# Mutations in a minibinder against a Chloroflexota YlxR family protein

The target was a YlxR family protein from Chloroflexota, or possibly one domain of it.

Target sequence: MGLKTVRKTQGNRPKHVPQRTCIACRQVAGKRALVRLVRTEQGVEVDPTGKRSGRGAYLHPYQECWQAALRSNRLEQALRTRISEANRQQLAAYMATLPLNAAADQAADEHHEVKSTAETHVSHPRP

Starting minibinder sequence: DLSDQELYELFEDEYPELIQQLWDELDRRYRAEGADSPEELAEADRRFRREIKRRLREILRRRSR

Predicted complex (target, then binder):
Amino acid sequence: MGLKTVRKTQGNRPKHVPQRTCIACRQVAGKRALVRLVRTEQGVEVDPTGKRSGRGAYLHPYQECWQAALRSNRLEQALRTRISEANRQQLAAYMATLPLNAAADQAADEHHEVKSTAETHVSHPRP
Amino acid sequence: DLSDQELYELFEDEYPELIQQLWDELDRRYRAEGADSPEELAEADRRFRREIKRRLREILRRRSR
Repeated sequence: MGLKTVRKTQGNRPKHVPQRTCIACRQVAGKRALVRLVRTEQGVEVDPTGKRSGRGAYLHPYQECWQAALRSNRLEQALRTRISEANRQQLAAYMATLPLNAAADQAADEHHEVKSTAETHVSHPRP
Repeated sequence: DLSDQELYELFEDEYPELIQQLWDELDRRYRAEGADSPEELAEADRRFRREIKRRLREILRRRSR
């Protein structure tokens, strides 16, 4: 539901949040729910603002999706470039900062208690 | 008036499929040209970013009519 009564932008768009598809799981999400990767002169980089010029691709911010993309050629195909071993290591380092999946991310957010290792089954909350 | 970079950001945000089509077209040409050295790839990327920005301005000009 967008602005409508006074603007030229009154189309039938559902919201002002653009939608993108994760290249790993192929599910659509709001752009802000995904991490943009961009092809640059130096290789493939994370684009935190989503604004850098360059060919882009999107992944959920979860190790599951990143592993699938990095284990396959999906990222190289999406960005039409080869990814060097050094570049893969950089991307893997970023991946290591992410929760394993949506459930791990949700569990970390739901706790307002400080400890996460005593009672939890998996012990992988993310800050 | 938007700068070329601001125009790219607008289109990337609002018209992702168009941006993808432009990259697909230019990348197809790049492969046909056989560029494969790191210097050639970097130069192609710079050229493509400039070309895409130019084409977005042309598209904007048509839509403002």

All structures and binding effects described here were computed, and experiments would be needed to confirm them.

1. The binder mutations Y8V and Q20W together were predicted to weaken binding. In helix 1, Y8 had rested against target S53 and hydrogen-bonded to the backbone of target G54, while Q20 in helix 2 only grazed target R55. Valine lacks the reach and hydroxyl of tyrosine, which may explain the loss, but the variant could not be placed reliably and neither mutation was tested alone. The starting sequence remained the working design.

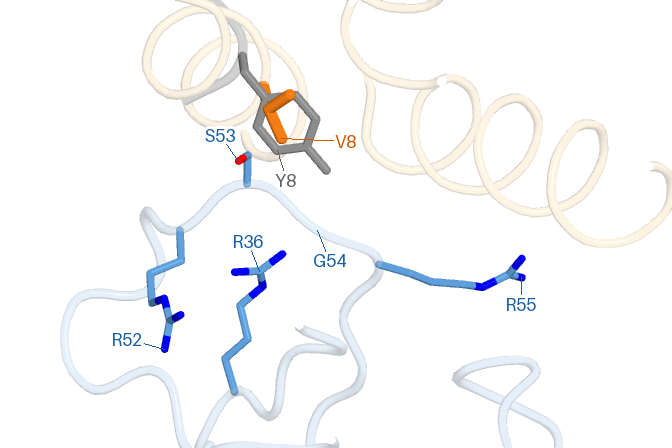
Y8V overlaid on the earlier pose, with the old side chain in gray, the new one in orange and target residues, including S53 and G54, in blue. Dashes in these pictures mark polar contacts in a single prediction; some don't hold up in repeat predictions, and the text doesn't count them.

2. With D45E, in helix 3, computed binding went up. Glutamate kept the salt bridge that aspartate had made with target R39 and also lay against that arginine. Its extra methylene group probably allowed closer packing without giving up the charge pairing. D45E was carried into the working design.

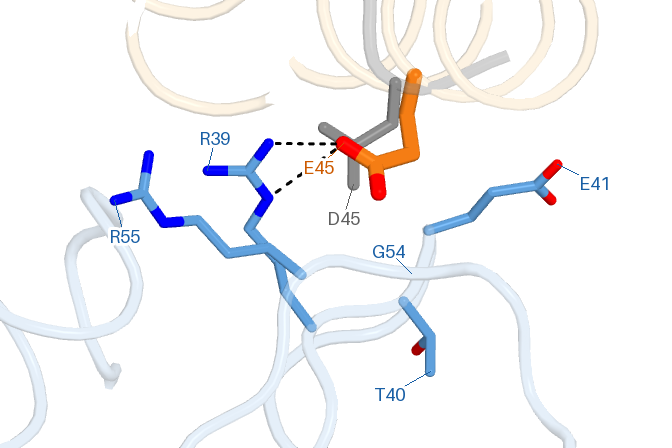
D45E beside target R39, T40 and E41.

3. The variant carrying E9K and A42I came out far behind in the prediction. E9 in helix 1 had leaned on target K51, whereas the new lysine brought a positive charge close to target K31. In helix 3, I42 made only marginal contact with target E41, where alanine had packed, and binder R49 lost its contact with target S53. Charge repulsion is a plausible cause, although A42I may have contributed.

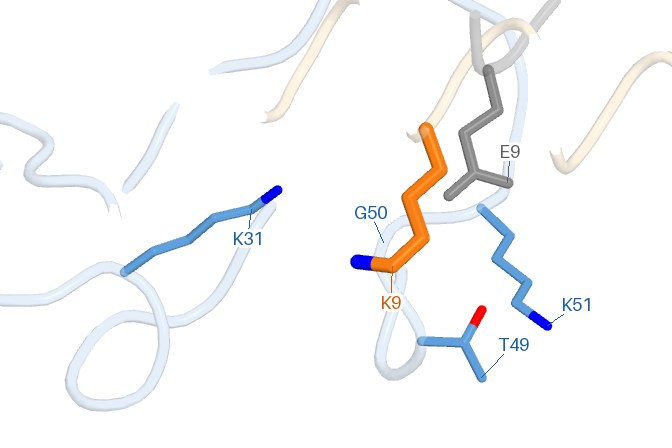
E9K with target K31 and K51.

4. E45H was disfavored by the calculation. The salt bridge and packing with target R39 gave way to glancing contacts with target R39, T40 and E41. Histidine is mostly uncharged at neutral pH, so it probably could not replace a carboxylate as the partner of this arginine.

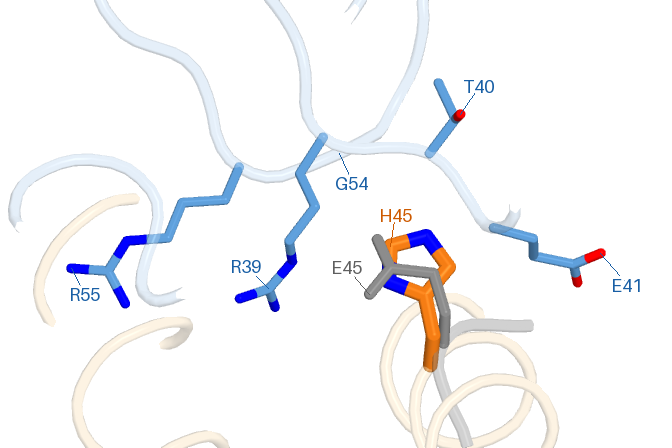
E45H near target R39, T40 and E41.

5. W23H and A32Y together were predicted to strengthen binding greatly, and both entered the working design. In helix 2, W23 had lain against target R39, G54 and R55; the smaller histidine kept only the packing with R55 and the hydrogen bond from its own backbone to that residue. Loop position 32 had no persistent target contact before or after. The binder shifted, with E12 gaining a salt bridge to target R20 and Y8 trading its hydrogen bond to target G54 for packing. However, binder P16 left target R20, binder R49 lost a salt bridge to target E41, and binder R31 approached the like-charged target R39. A better overall fit is possible, but these mixed changes do not clearly explain the gain or assign it to either mutation.

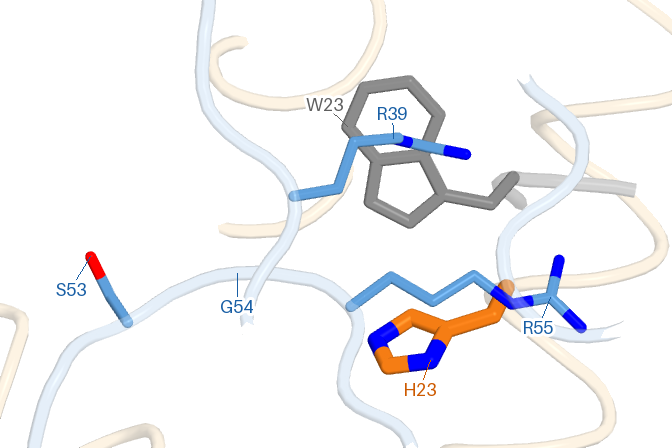
W23H with target R39, G54 and R55.

6. Computed binding fell sharply with the loop mutations L2V and D36Y. Neither leucine nor valine at position 2 engaged the target consistently. D36 had rested against target R82, which the tyrosine hardly reached in a shifted pose. Removing a negative charge near that arginine may have been costly, though the pair did not isolate this effect.

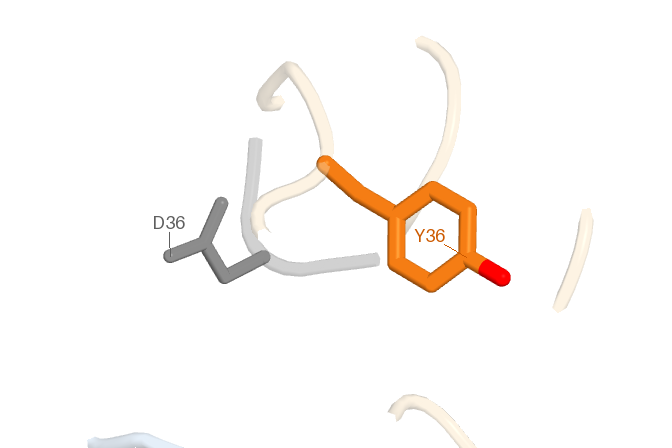
D36Y, with the old binder overlaid on the new pose and no target residue close enough to draw.

7. The D24Q and D27Y variant was expected to be a much weaker binder. These helix 2 aspartates had formed salt bridges, D24 with target R55 and R80, and D27 with target R39 and R55, while D27 also lay against target R80. No dependable pose emerged for the variant. Neutral side chains presumably left this arginine cluster without much of its complementary charge.

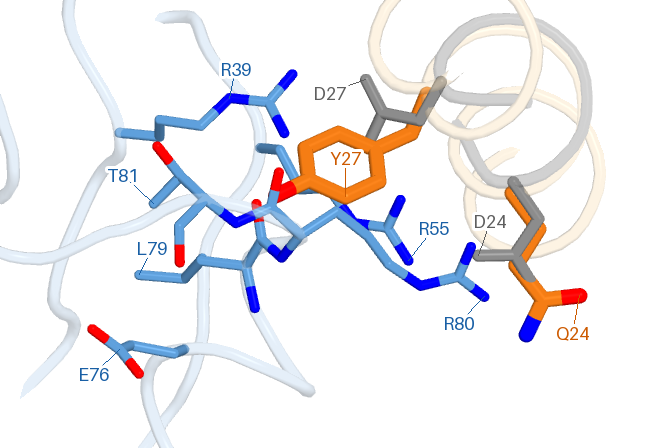
D24Q and D27Y overlaid on the earlier pose, with target R39, R55 and R80.

8. The calculation strongly disfavored D4N with Y8A, both in helix 1. D4 had only brushed target S53, whereas Y8 had covered target S53 and G54. The variant's placement was uncertain. A flat ring suits the exposed backbone around a glycine, so its removal is the likelier cause, although a role for D4N cannot be excluded.

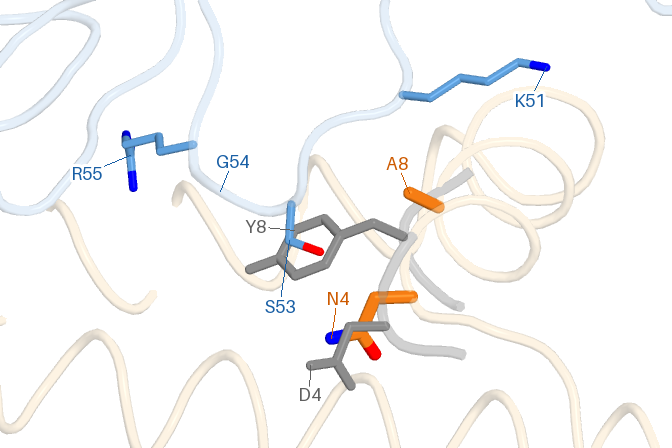
Y8A and D4N near target K51, S53 and G54.

9. S3D combined with L41I lowered computed binding substantially. Loop residue S3 had made no lasting target contact, and L41 in helix 3 had only skimmed target T81 and R82. The variant had no reliable binding pose, and those sparse earlier contacts do not explain so large a loss.

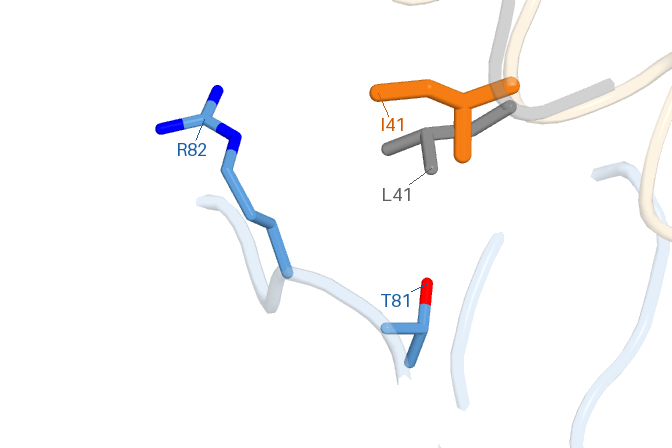
L41I overlaid on the earlier pose, near target T81 and R82.

10. R49M left predicted binding about the same and was not kept. R49 in helix 3 had hydrogen-bonded to the backbones of target R39 and S53 and to the S53 side chain. Methionine instead settled against target S53 and G54. Elsewhere, binder E12 lost its salt bridge to target R20, and binder D36 left target R82. The new packing may have offset these losses.

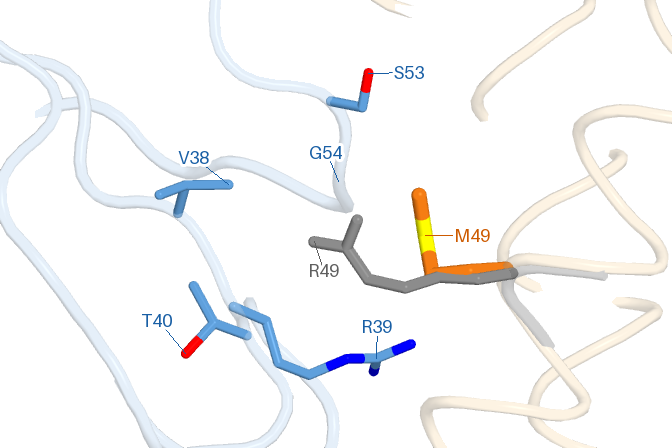
R49M with target R39, S53 and G54.

11. E14L with R46K came out well behind the working design in the prediction. In helix 1, leucine lost the faint contact of E14 with target Q10. In helix 3, lysine still touched target E41 but lacked the salt bridge made by R46. The pose moved: binder E12 exchanged target R36 for target K31 as a salt-bridge partner, and binder D36 left target R82. The shorter reach of lysine may have mattered, but its effect was not separated from that of E14L.

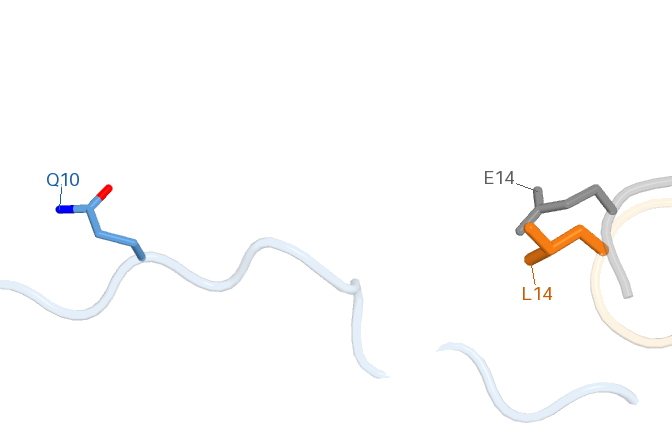
E14L beside target Q10.

12. A42R was predicted to weaken binding. The helix 3 arginine made fuller contact with target E41 than alanine had, but formed no salt bridge, and binder D36 lost its contact with target R82. Together with variant 3, this suggested that extra bulk at position 42 may disturb contacts elsewhere.

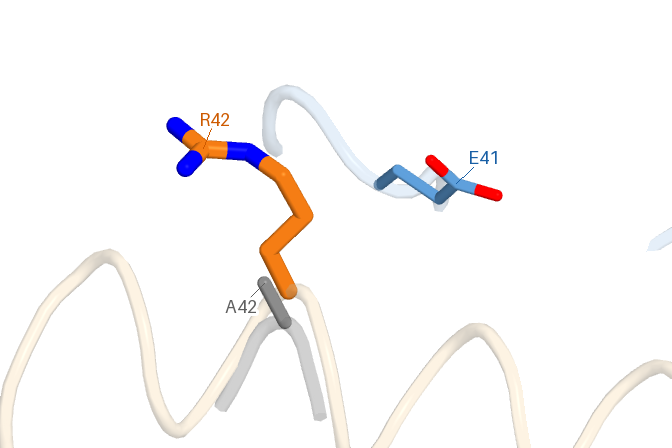
A42R beside target E41.

13. Computed binding went down with F48M, in helix 3. Phenylalanine had lightly touched target R39 and R55, and methionine retained only the faint R39 contact. As the pose shifted, binder D27 stopped packing against target R80 and binder E12 switched from target R36 to target K31. The ring may therefore act indirectly, supporting the arrangement of the binder's helices.

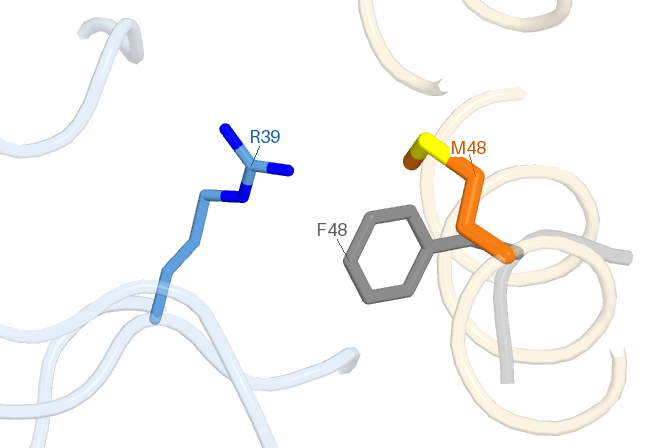
F48M near target R39, with the old binder overlaid on the new pose.

14. Y8F together with D27S was heavily disfavored by the calculation. The variant could not be positioned with confidence. Phenylalanine preserved the ring that had met target S53 and G54, whereas serine removed the charge that had paired with target R39 and R55. Loss of D27 is a plausible cause, consistent with variant 7, though the tyrosine hydroxyl may also have mattered.

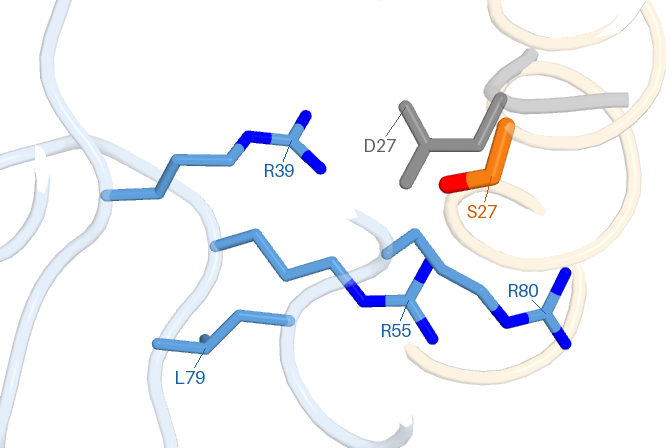
D27S overlaid on the earlier pose, with target R39, R55 and R80.

15. Combining E45Q and R49M was expected to give a far weaker binder. Q45 hydrogen-bonded to target R39 but could not form a salt bridge, and M49 again lay against target S53 and G54. The pose shifted, and binder D24 lost its salt bridge to target R80. Since R49M alone had made little difference, the result pointed to the charge at position 45, at least when methionine occupied position 49.

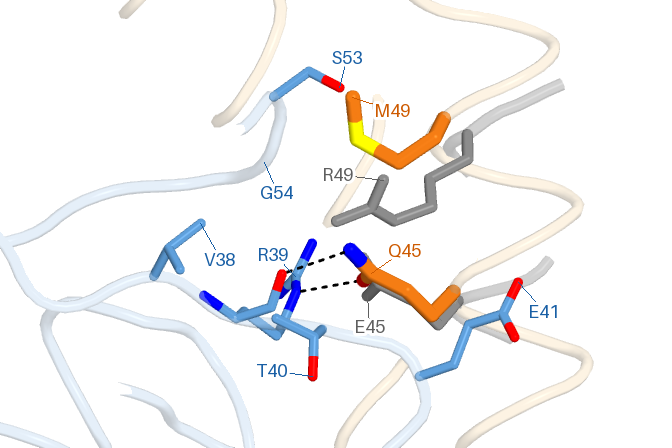
E45Q and R49M with target R39, E41, S53 and G54.

16. With E9W and E14H in helix 1, computed binding dropped steeply. E9 had lain alongside target K51, and E14 had just reached target Q10; no trustworthy pose was found for the variant. Reduced negative charge against a basic target, or the bulk of tryptophan, could have been responsible.

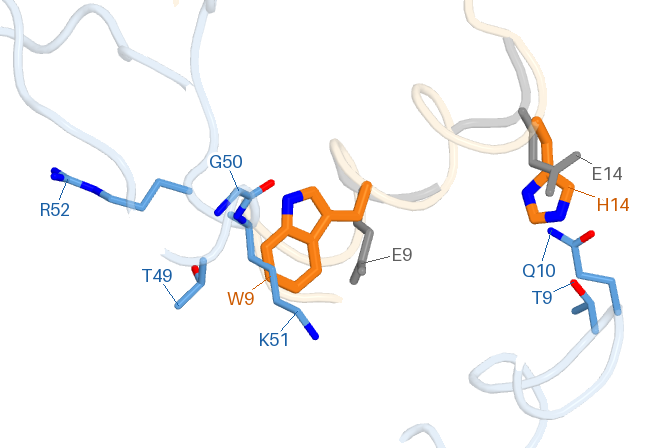
E9W and E14H overlaid on the earlier pose, with target Q10 and K51.

17. L2I came out roughly level in the prediction and was not adopted. Neither side chain made sustained target contact from this loop position, so an exchange between similar hydrophobic residues probably left the interface undisturbed.

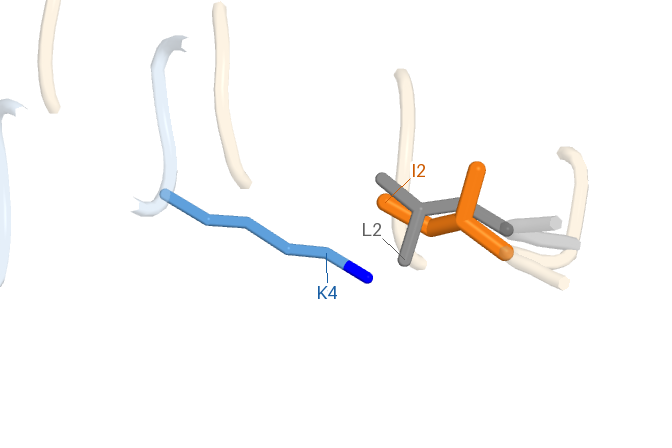
L2I near target K4, with the old binder overlaid on the new pose.

18. F48R was predicted to weaken binding severely. It replaced a ring at the margin of the interface with a positive charge near target R39. The pose changed, and binder R31 lost both its packing against target R39 and its hydrogen bond to the backbone of target R80. Repulsion added to the loss of the ring may explain why arginine fared worse than methionine.

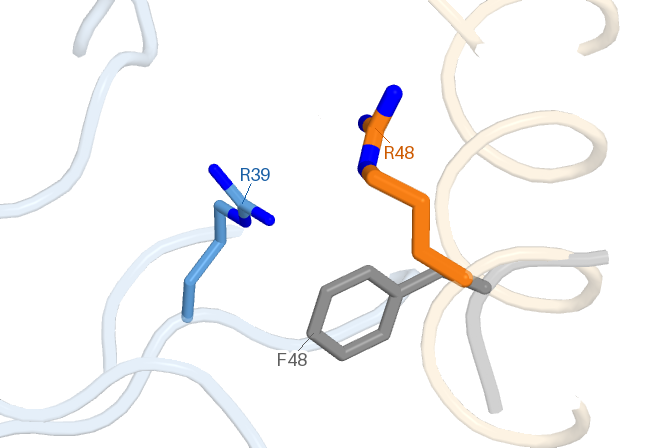
F48R near target R39, with the old binder overlaid on the new pose.

The best design overall was variant 5, carrying W23H, A32Y and D45E. It was expected to bind far more strongly than the starting design, and its interface was predicted with confidence.

Final sequence: DLSDQELYELFEDEYPELIQQLHDELDRRYRYEGADSPEELAEAERRFRREIKRRLREILRRRSR

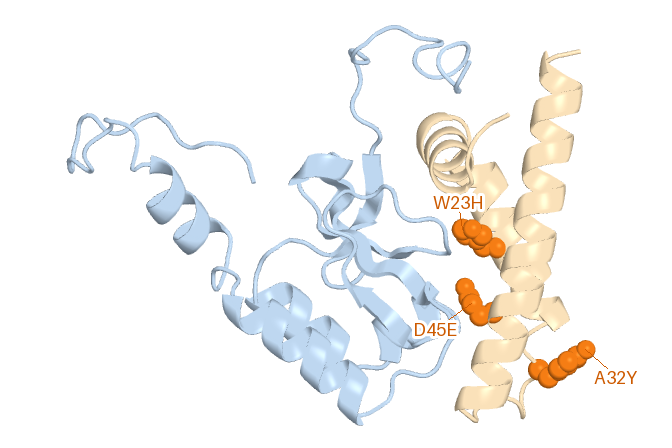
The final complex, with the target in pale blue, the binder in pale orange and side chains that differ from the start as orange spheres.

For this target, the predictions favored an acidic binder face matched to basic target residues. Binder D24 and D27 served the cluster of target R39, R55 and R80. At binder position 45, glutamate outperformed aspartate and histidine opposite target R39, and glutamine appeared to be a poor substitute. In helix 1, E9 met target K51, E12 paired with target R20 and R36, and D13 paired with target K31, although E12 and D13 were never mutated.

Around these charges, the favored design had an aromatic Y8 over target S53 and G54, R46 paired with target E41, D36 beside target R82, a small A42 and an aromatic F48. H23 and Y32 were favored as a pair, while position 49 tolerated either hydrogen-bonding arginine or nonpolar methionine. The predictions argued against neutralizing the interface acids, placing new positive charge near target K31 or R39, enlarging binder position 42, or removing the rings at binder positions 8 and 48, though several of these cautions rest on paired mutations.